Nanobody substitutions against a Rhodococcus DUF3263 protein

The target is a DUF3263 domain-containing protein from Rhodococcus sp. Eu-32, possibly just one domain of it: MLAFAKRWHPYGGGSGEDIRVEFGLSVVEFYRRVAALLGDDVLPTKIAAHEVESIRGVCRRRTWLGE

The starting binder is a 126-residue nanobody (VHH): QVQLVESGGGSVQAGGSLRLSCAASGNVRSINDMGWFRQAPGKEREGVAALDTRTGLAYYADSVKGRFTVSLDNAKNTVYLQMNSLKPEDTALYYCAALRVVPSPGYRYPVLEFYWGQGTQVTVSA

The predicted pose of the binder on its target:
């Protein structure tokens, strides 16, 4: 989940179709879970501070819009 | 706790315009994003437009891009939705929403909570 968000955050996040196919989740549920994972004290993937802020922005927008 | 009060709904013919307002009160400093959802009869509530209150970045659903504009008056803690070129498909109950950042135990970053207004009806006649 975090690797997908890290790859696609510069482009506004991944497509809803790719998220459904790869993870079996809605856009809203996927990005809600990504936001929770970014809040963990231990991250499984190396993510720079500026990338965390960008991914968190994607999480807010995609959760709001559901697109 | 945050309180949201919408106003400005009504009836208009297709091609017309309306402006919705939403005043926030209470712990407004905790608000990260403000904006709008809508729900048409028999449909799920959908996000329409929002604004990041910290950066001023606005974002829109594809169905309203170029027709709707969200804006913020920080002095009044009021968000607006200017709706132009209205279509019958825009008929819905419009909800003001705020996305609040809330500290959560065991998390490095705060969690996100939505707060909702009561809604204001927009009806667009053909």
């Amino acid at each position: 989940m975090l690797a997908f968000a890290k790859r696609w955050h510069p482009y506004g996040g991944g497509s809803g179709e790719d998220i459904r196919v790869e993870f079996g989740l809605s856009v809203v549920e996927f990005y809600r879970r990504v936001a929770a994972l970014l809040g963990d004290d231990v991250l499984p993937t190396k993510i720079a501070a500026h990338e965390v802020e960008s991914i968190r922005g994607v999480c807010r927008r995609r959760t709001w819009l559901g697109e | 706790q945050v309180q949201l009060v919408e106003s400005g709904g009504g009836s208009v013919q297709a091609g017309g315009s309306l402006r919705l307002s939403c005043a926030a009160s209470g712990n407004v400093r905790s608000i990260n994003d403000m904006g709008w959802f809508r729900q048409a009869p028999g449909k799920e509530r959908e996000g329409v437009a929002a604004l990041d209150t910290r950066t001023g970045l606005a974002y829109y659903a594809d169905s309203v891009k170029g027709r709707f504009t969200v804006s913020l008056d920080n002095a009044k803690n009021t968000v607006y939705l200017q709706m132009n070129s209205l279509k019958p498909e825009d008929t819905a109950l419009y909800y003001c929403a705020a996305l609040r950042v809330v500290p959560s135990p065991g998390y490095r970053y705060p969690v996100l909570e939505f707060y909702w207004g009561q809604g204001t009806q927009v009806t667009v006649s053909a």

The site centers on a helical stretch of the target carrying R60, R61, T63, W64 and L65. Target W64 lies against the binder's F37, A50, Y59, A97, L99 and F114, and hydrogen bonds to the binder backbone at W36 and A49. Target R60 forms salt bridges with binder D33 in CDR1 and D52 in CDR2.

Nothing here has been measured: every structure and outcome is a computational prediction. Residues are numbered straight along each chain, not by an antibody scheme. All substitutions are in the binder, and each variant is compared with the parent sequence, meaning the best design up to that point.

1. G35->K with Y59->W is predicted to impair binding severely. In the parent, G35 of CDR1 only grazes target W64, while Y59 of CDR2 rests against target R61, W64 and L65. The variant has no reliable pose, so its contacts cannot be read. Both replacements add bulk around the target's tryptophan, and crowding by either could be responsible.

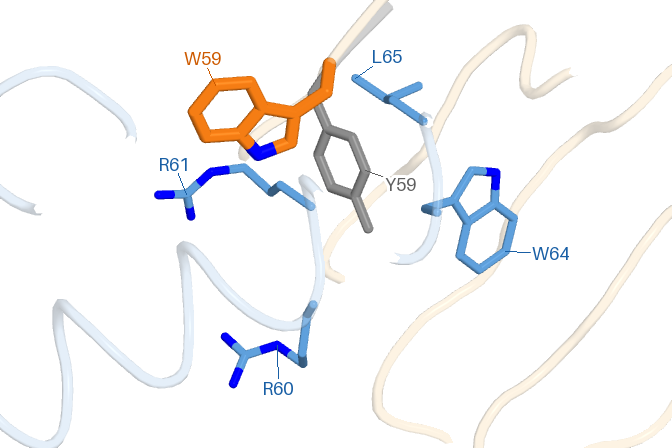
Y59->W overlaid on the parent's pose near target R60, R61, W64 and L65, with the old side chain gray, the new one orange and the target's residues blue. In every panel, a dashed line is a polar contact in that particular model; a bond that most other predictions lack is treated as absent in the text.

2. With G35->S and L99->I, predicted binding is much weaker, and the model cannot place the binder with confidence. Parent L99, in CDR3, lies against target R60 and W64. Both changes look mild, but isoleucine branches closer to the backbone than leucine, and serine adds a side chain where there was none. The fit around target W64 may be too exact for one or both.

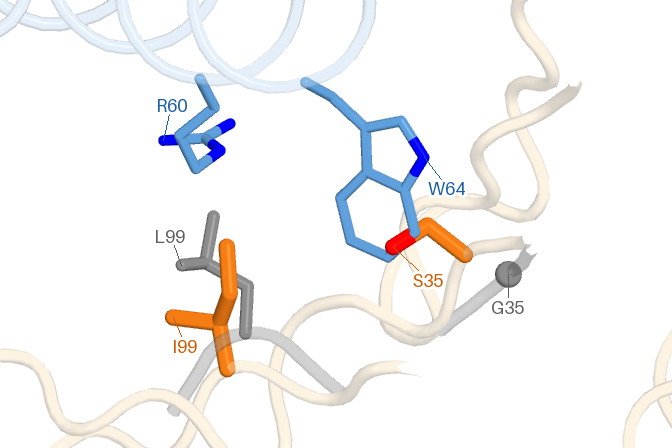
L99->I and G35->S overlaid on the parent's pose, with target R60 and W64.

3. The variant carrying G106->D and F114->L underperforms in silico. G106 has no lasting contact with the target, whereas F114 sits against target T63 and W64. No dependable pose emerges. Giving up an aromatic ring beside the tryptophan is a plausible cost, though replacing a glycine could also change how CDR3 bends.

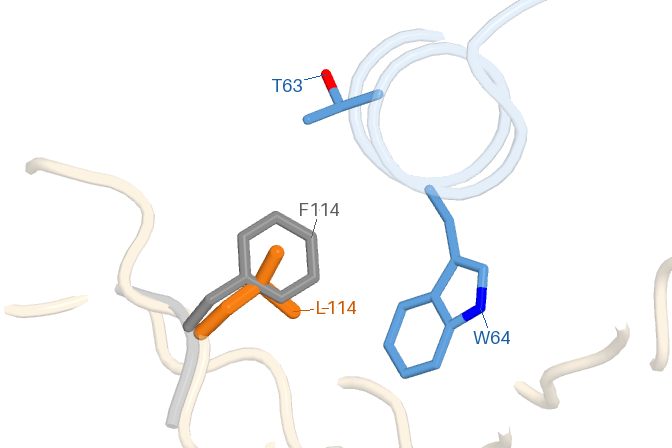
F114->L beside target T63 and W64.

4. G35->F plus R108->L is far less likely to bind, by the model. Parent R108 brushes target G39, D40 and D41, an acidic loop that should suit arginine better than leucine. Phenylalanine, meanwhile, puts a whole ring where glycine just reaches target W64. With no trustworthy pose, either explanation remains possible.

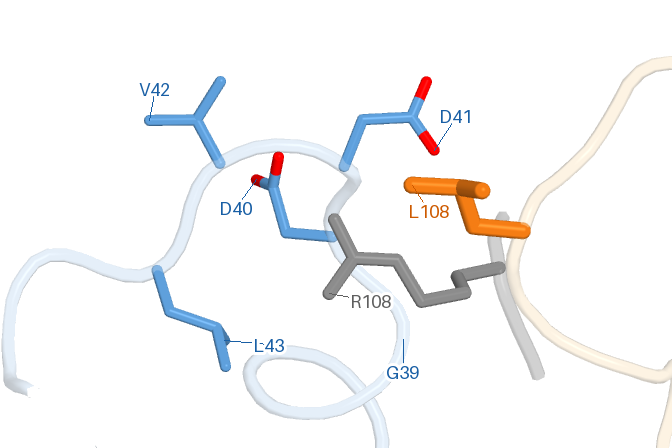
R108->L overlaid on the parent's pose, near target G39, D40, D41, V42 and L43.

5. S104->D together with Y109->I leaves predicted binding about the same. Neither CDR3 position holds a consistent contact in the parent. D104 stays clear of the target too, while I109 settles against target A36. Isoleucine is a reasonable partner for an alanine methyl group, but the added contact brings no net gain in this pairing. The parent is kept.

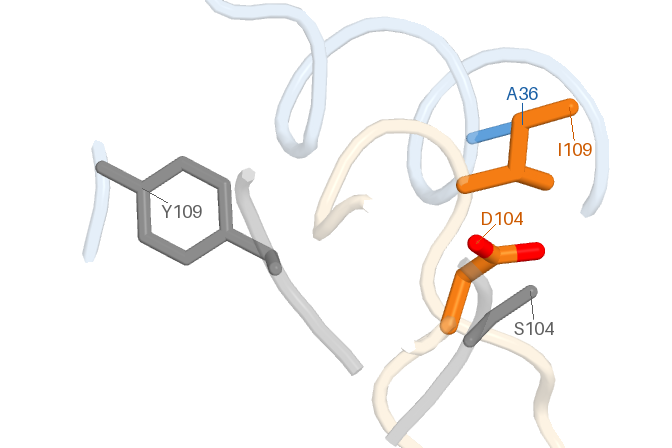
Y109->I and S104->D near target A36, with the parent overlaid on the variant's pose.

6. Combining G35->M with R108->L makes predicted binding much weaker. The parent's light contacts, G35 with target W64 and R108 with the acidic loop, give way to an uncertain pose. Lysine, serine, phenylalanine and methionine at binder position 35 have all coincided with large predicted losses, suggesting that there is no room for a side chain. Each came with a second substitution, however, so this remains an inference.

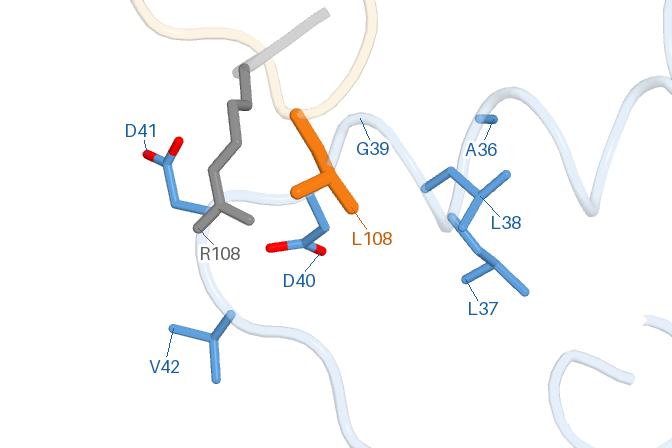
R108->L overlaid on the parent's pose, alongside the target stretch from A36 to V42.

7. M34->L and P110->I give a variant that outperforms in silico. L34 skims target W64 just as methionine did. In CDR3, P110 had no stable contact, but I110 lies against target G39, and binder L57 picks up target R61 elsewhere. Glycine leaves the target backbone exposed for a hydrophobic side chain to cover, so I110 is the more visible explanation, although its effect is not isolated. This variant becomes the parent sequence.

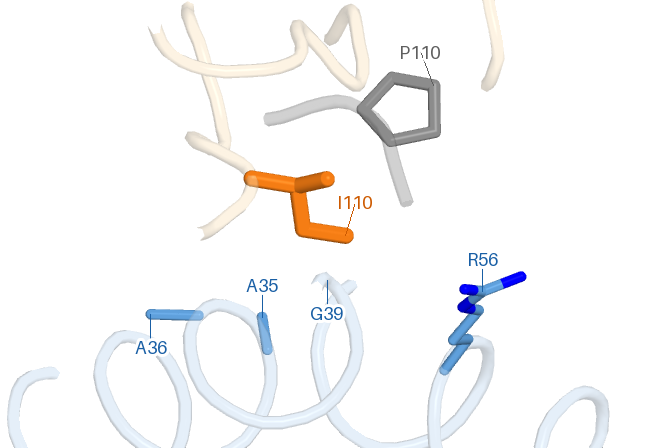
P110->I near target A35, A36, G39 and R56, with the parent overlaid on the variant's pose.

8. The model sees little difference with V101->R and Y107->S. In the parent, V101 just reaches target R60, and Y107 brushes target G39 and D40. Neither replacement keeps a regular contact, which suggests that those light touches contribute little. Arginine is also an unlikely partner for the positively charged target R60. Neither substitution is carried forward.

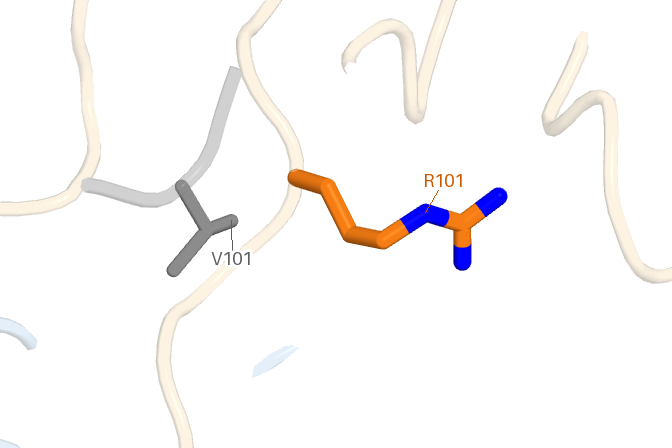
V101->R with the parent overlaid on the variant's pose and no target residue near enough to show.

9. G56->L with V101->E is predicted to improve binding. Binder position 56, in CDR2, stays off the target before and after. E101 turns valine's marginal contact into packing and salt bridges with both target R56 and R60. These arginines are one helical turn apart, so a single carboxylate can reach both, which is the likeliest source of the gain. Binder L112 also gains target C59, while the backbone hydrogen bond from binder A49 to target W64 is lost. Both substitutions join the parent sequence.

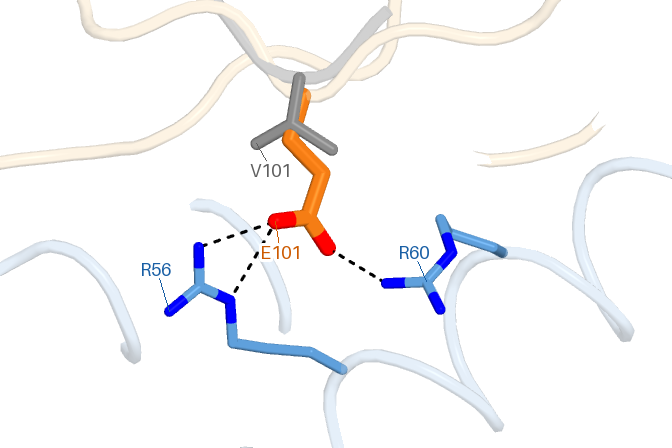
V101->E with target R56 and R60.

10. Predicted binding is far weaker with L34->P and D52->N. P34 still only grazes target W64. N52 loses aspartate's salt bridge and just skirts target G57 and R60, while binder R54 now sits near the like charge of target R60. The binder also loses W36's backbone hydrogen bond to target W64, L57's contact with target R61 and E101's packing against target R56. Asparagine is nearly the size of aspartate, pointing to the missing charge, but proline could equally distort the backbone leading to binder W36.

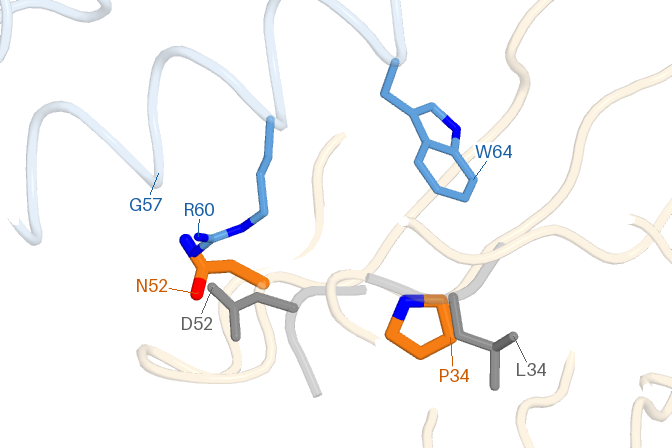
D52->N and L34->P with target G57, R60 and W64.

11. The pair D33->N and L99->E underperforms badly in silico. N33 still lies against target R60 and W64, but trades the salt bridge for a hydrogen bond to the backbone of target R60. E99 hardly reaches either residue, where leucine packed against both. Binder A49 regains its hydrogen bond, while binder N32, L57 and E101 lose packing against target R60, R61 and R56, respectively. Charge placement seems to matter: the new acid forms no salt bridge and replaces a hydrophobic neighbor of the tryptophan.

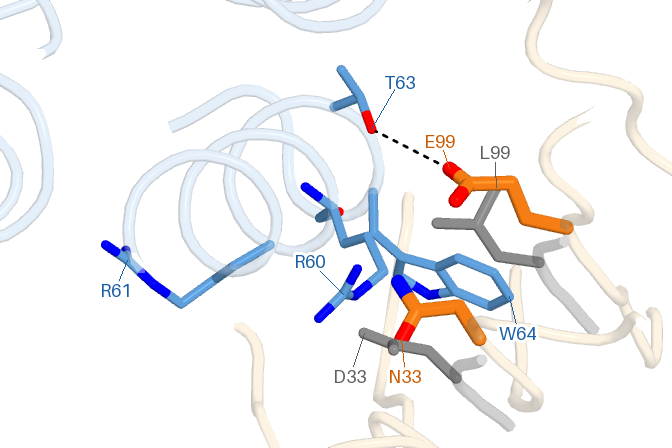
D33->N and L99->E with target R60, R61, T63 and W64.

12. A50->S plus E101->W is less likely to bind, by the model. S50 keeps alanine's contact with target W64. W101 rests on target A35 and R56, but the salt bridges to target R56 and R60 are gone. Binder Y59 slips off target W64 and L65, L57 leaves target R61, and R54 approaches target R60, although A49 recovers its hydrogen bond. Aromatic bulk appears a poor exchange for the carboxylate, and the polar serine may add to the cost.

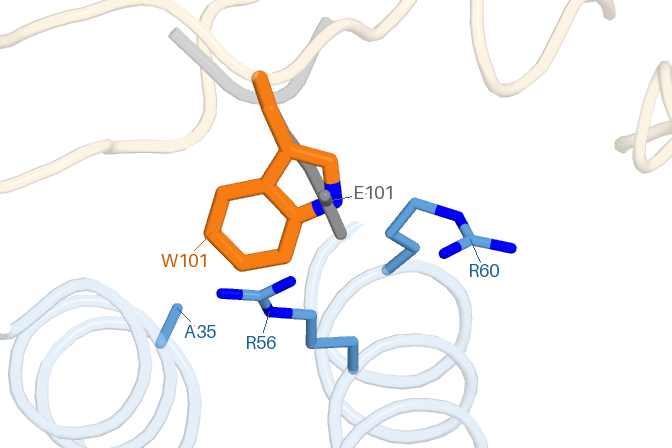
E101->W with target A35, R56 and R60.

13. A97->Y and F114->W are predicted to impair binding greatly. Both parent residues lie against target W64, with F114 also covering target T63. The variant yields no convincing pose. Each substitution enlarges a side chain already touching the tryptophan, so overfilling its pocket is a reasonable guess.

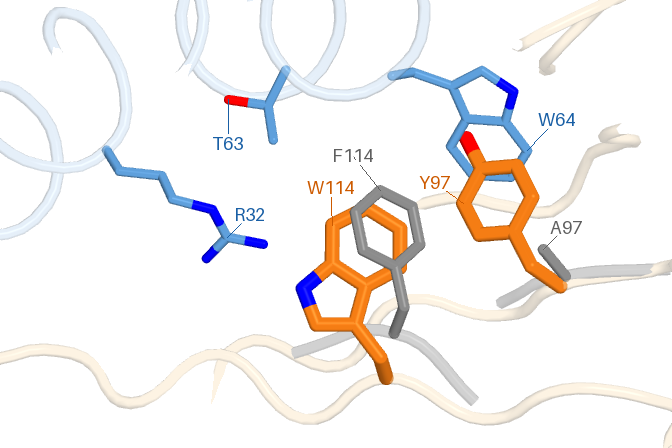
F114->W and A97->Y overlaid on the parent's pose, with target R32, T63 and W64.

14. With D33->W and A50->W, the binder is much less likely to bind, by the model. Parent D33 pairs with target R60, and both D33 and A50 touch target W64. The new pose is too uncertain to interpret. The changes remove a complementary charge and bring large rings into space that small residues already fill, and either could be damaging.

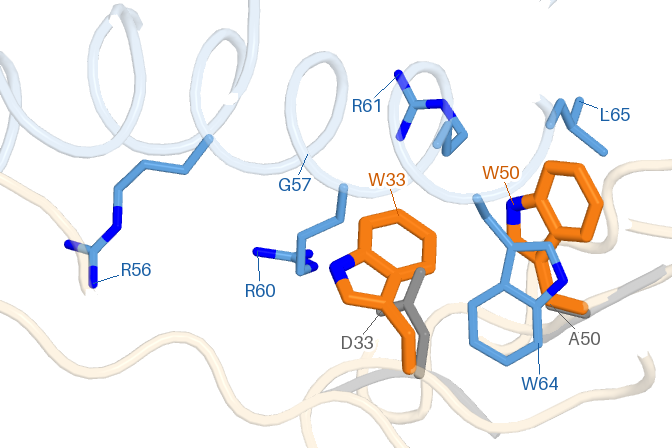
D33->W and A50->W overlaid on the parent's pose, near target R56, R60, R61, W64 and L65.

15. P103->Y with Y109->I makes predicted binding stronger. Y103 reaches target G39, where proline had no persistent contact. Y109 touches target A36 in this parent, and I109 does the same. Next door, binder I110 gains a backbone-to-backbone hydrogen bond with target A36 and packs against target L38, so CDR3 appears to seat more closely at the end of this helix. Y109->I was part of a neutral pair in variant 5, which hints at Y103 as the contributor, but the parent was different then. Both substitutions are carried forward.

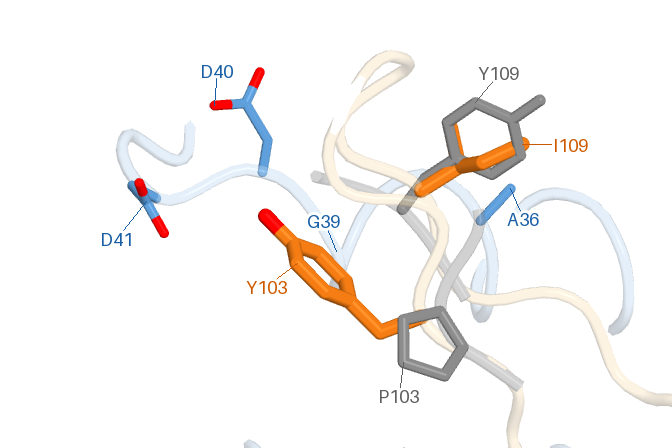
Y109->I and P103->Y with target A36, G39, D40 and D41.

16. Y103->R and I110->P underperform by a wide margin in silico. Neither new residue holds on to the target. Y103's contact with target G39 disappears, as do I110's hydrogen bond with target A36 and its packing against target L38, G39 and R56. Binder R108 also loses the backbone hydrogen bond and salt bridge it makes with target D40 in the parent. Proline lacks an amide hydrogen and restricts the backbone, which may unseat this stretch of CDR3, though losing the tyrosine could contribute too.

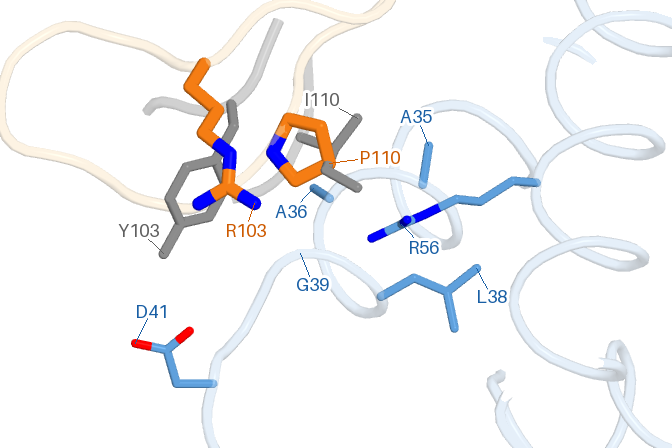
I110->P and Y103->R with target A35, A36, L38, G39, D41 and R56.

17. For L99->K with I110->V, predicted binding is much weaker. K99 keeps leucine's contacts with target R60 and W64, and adds hydrogen bonds to target T63 and the backbone of target R60. The shorter V110 retains only target G39, losing target A36, L38 and R56. Binder L112 loses its backbone hydrogen bond to target R32 and its contact with target R60, and F114 comes off target T63. The new hydrogen bonds do not make up for a looser CDR3, which could reflect valine's shorter reach, lysine's charge beside an arginine, or both.

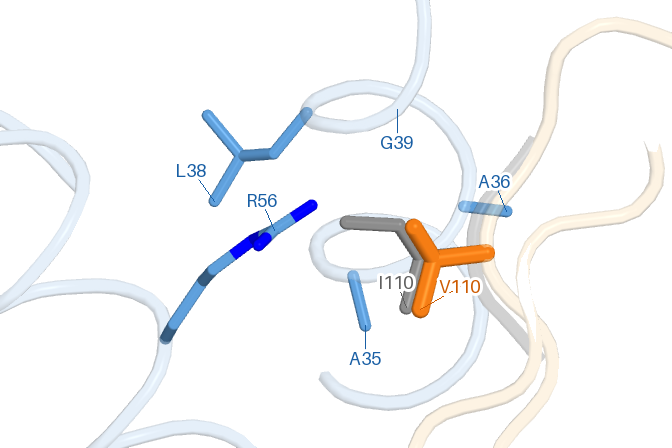
I110->V with target A35, A36, L38, G39 and R56.

The best design overall is variant 15, which carries M34->L, G56->L, V101->E, P103->Y, Y109->I and P110->I. It far outperforms the starting nanobody in silico, and its interface is modelled with confidence.

Its sequence is: QVQLVESGGGSVQAGGSLRLSCAASGNVRSINDLGWFRQAPGKEREGVAALDTRTLLAYYADSVKGRFTVSLDNAKNTVYLQMNSLKPEDTALYYCAALREVYSPGYRIIVLEFYWGQGTQVTVSA

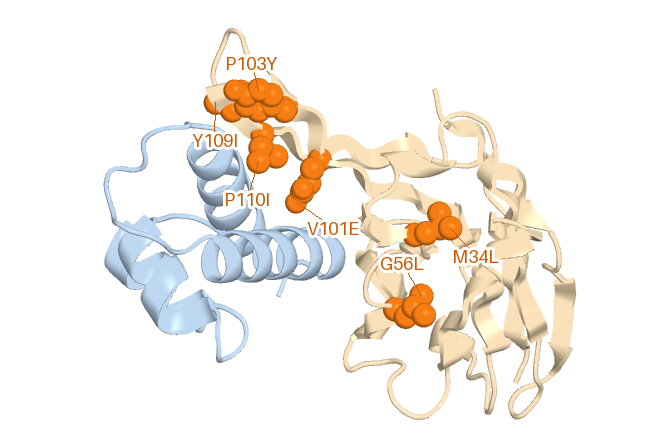
The final complex, with the target pale blue, the binder pale orange and the side chains that differ from the start as orange spheres.

For this target, the predictions favor a snug, largely hydrophobic pocket around target W64. On the binder that means keeping G35, A50 and A97 small, F37, Y59 and F114 aromatic, and leucine at position 99. Around target R60 they favor acids: binder D33 and D52, plus E101, which also reaches target R56. They also favor a CDR3 that lies along the target from A35 to D40, with Y103 over target G39, I109 against target A36, R108 paired with target D40, and I110 providing both hydrophobic reach and a backbone hydrogen bond. Binder L112 adds packing against target A35, C59, R60 and T63.

The changes to avoid, by these predictions, are extra bulk around target W64, charge at binder position 99, removal of the acids facing target R60, and proline or a shorter side chain at binder position 110. Because every substitution was tested in a pair, these preferences are firmer as a pattern than for any single residue.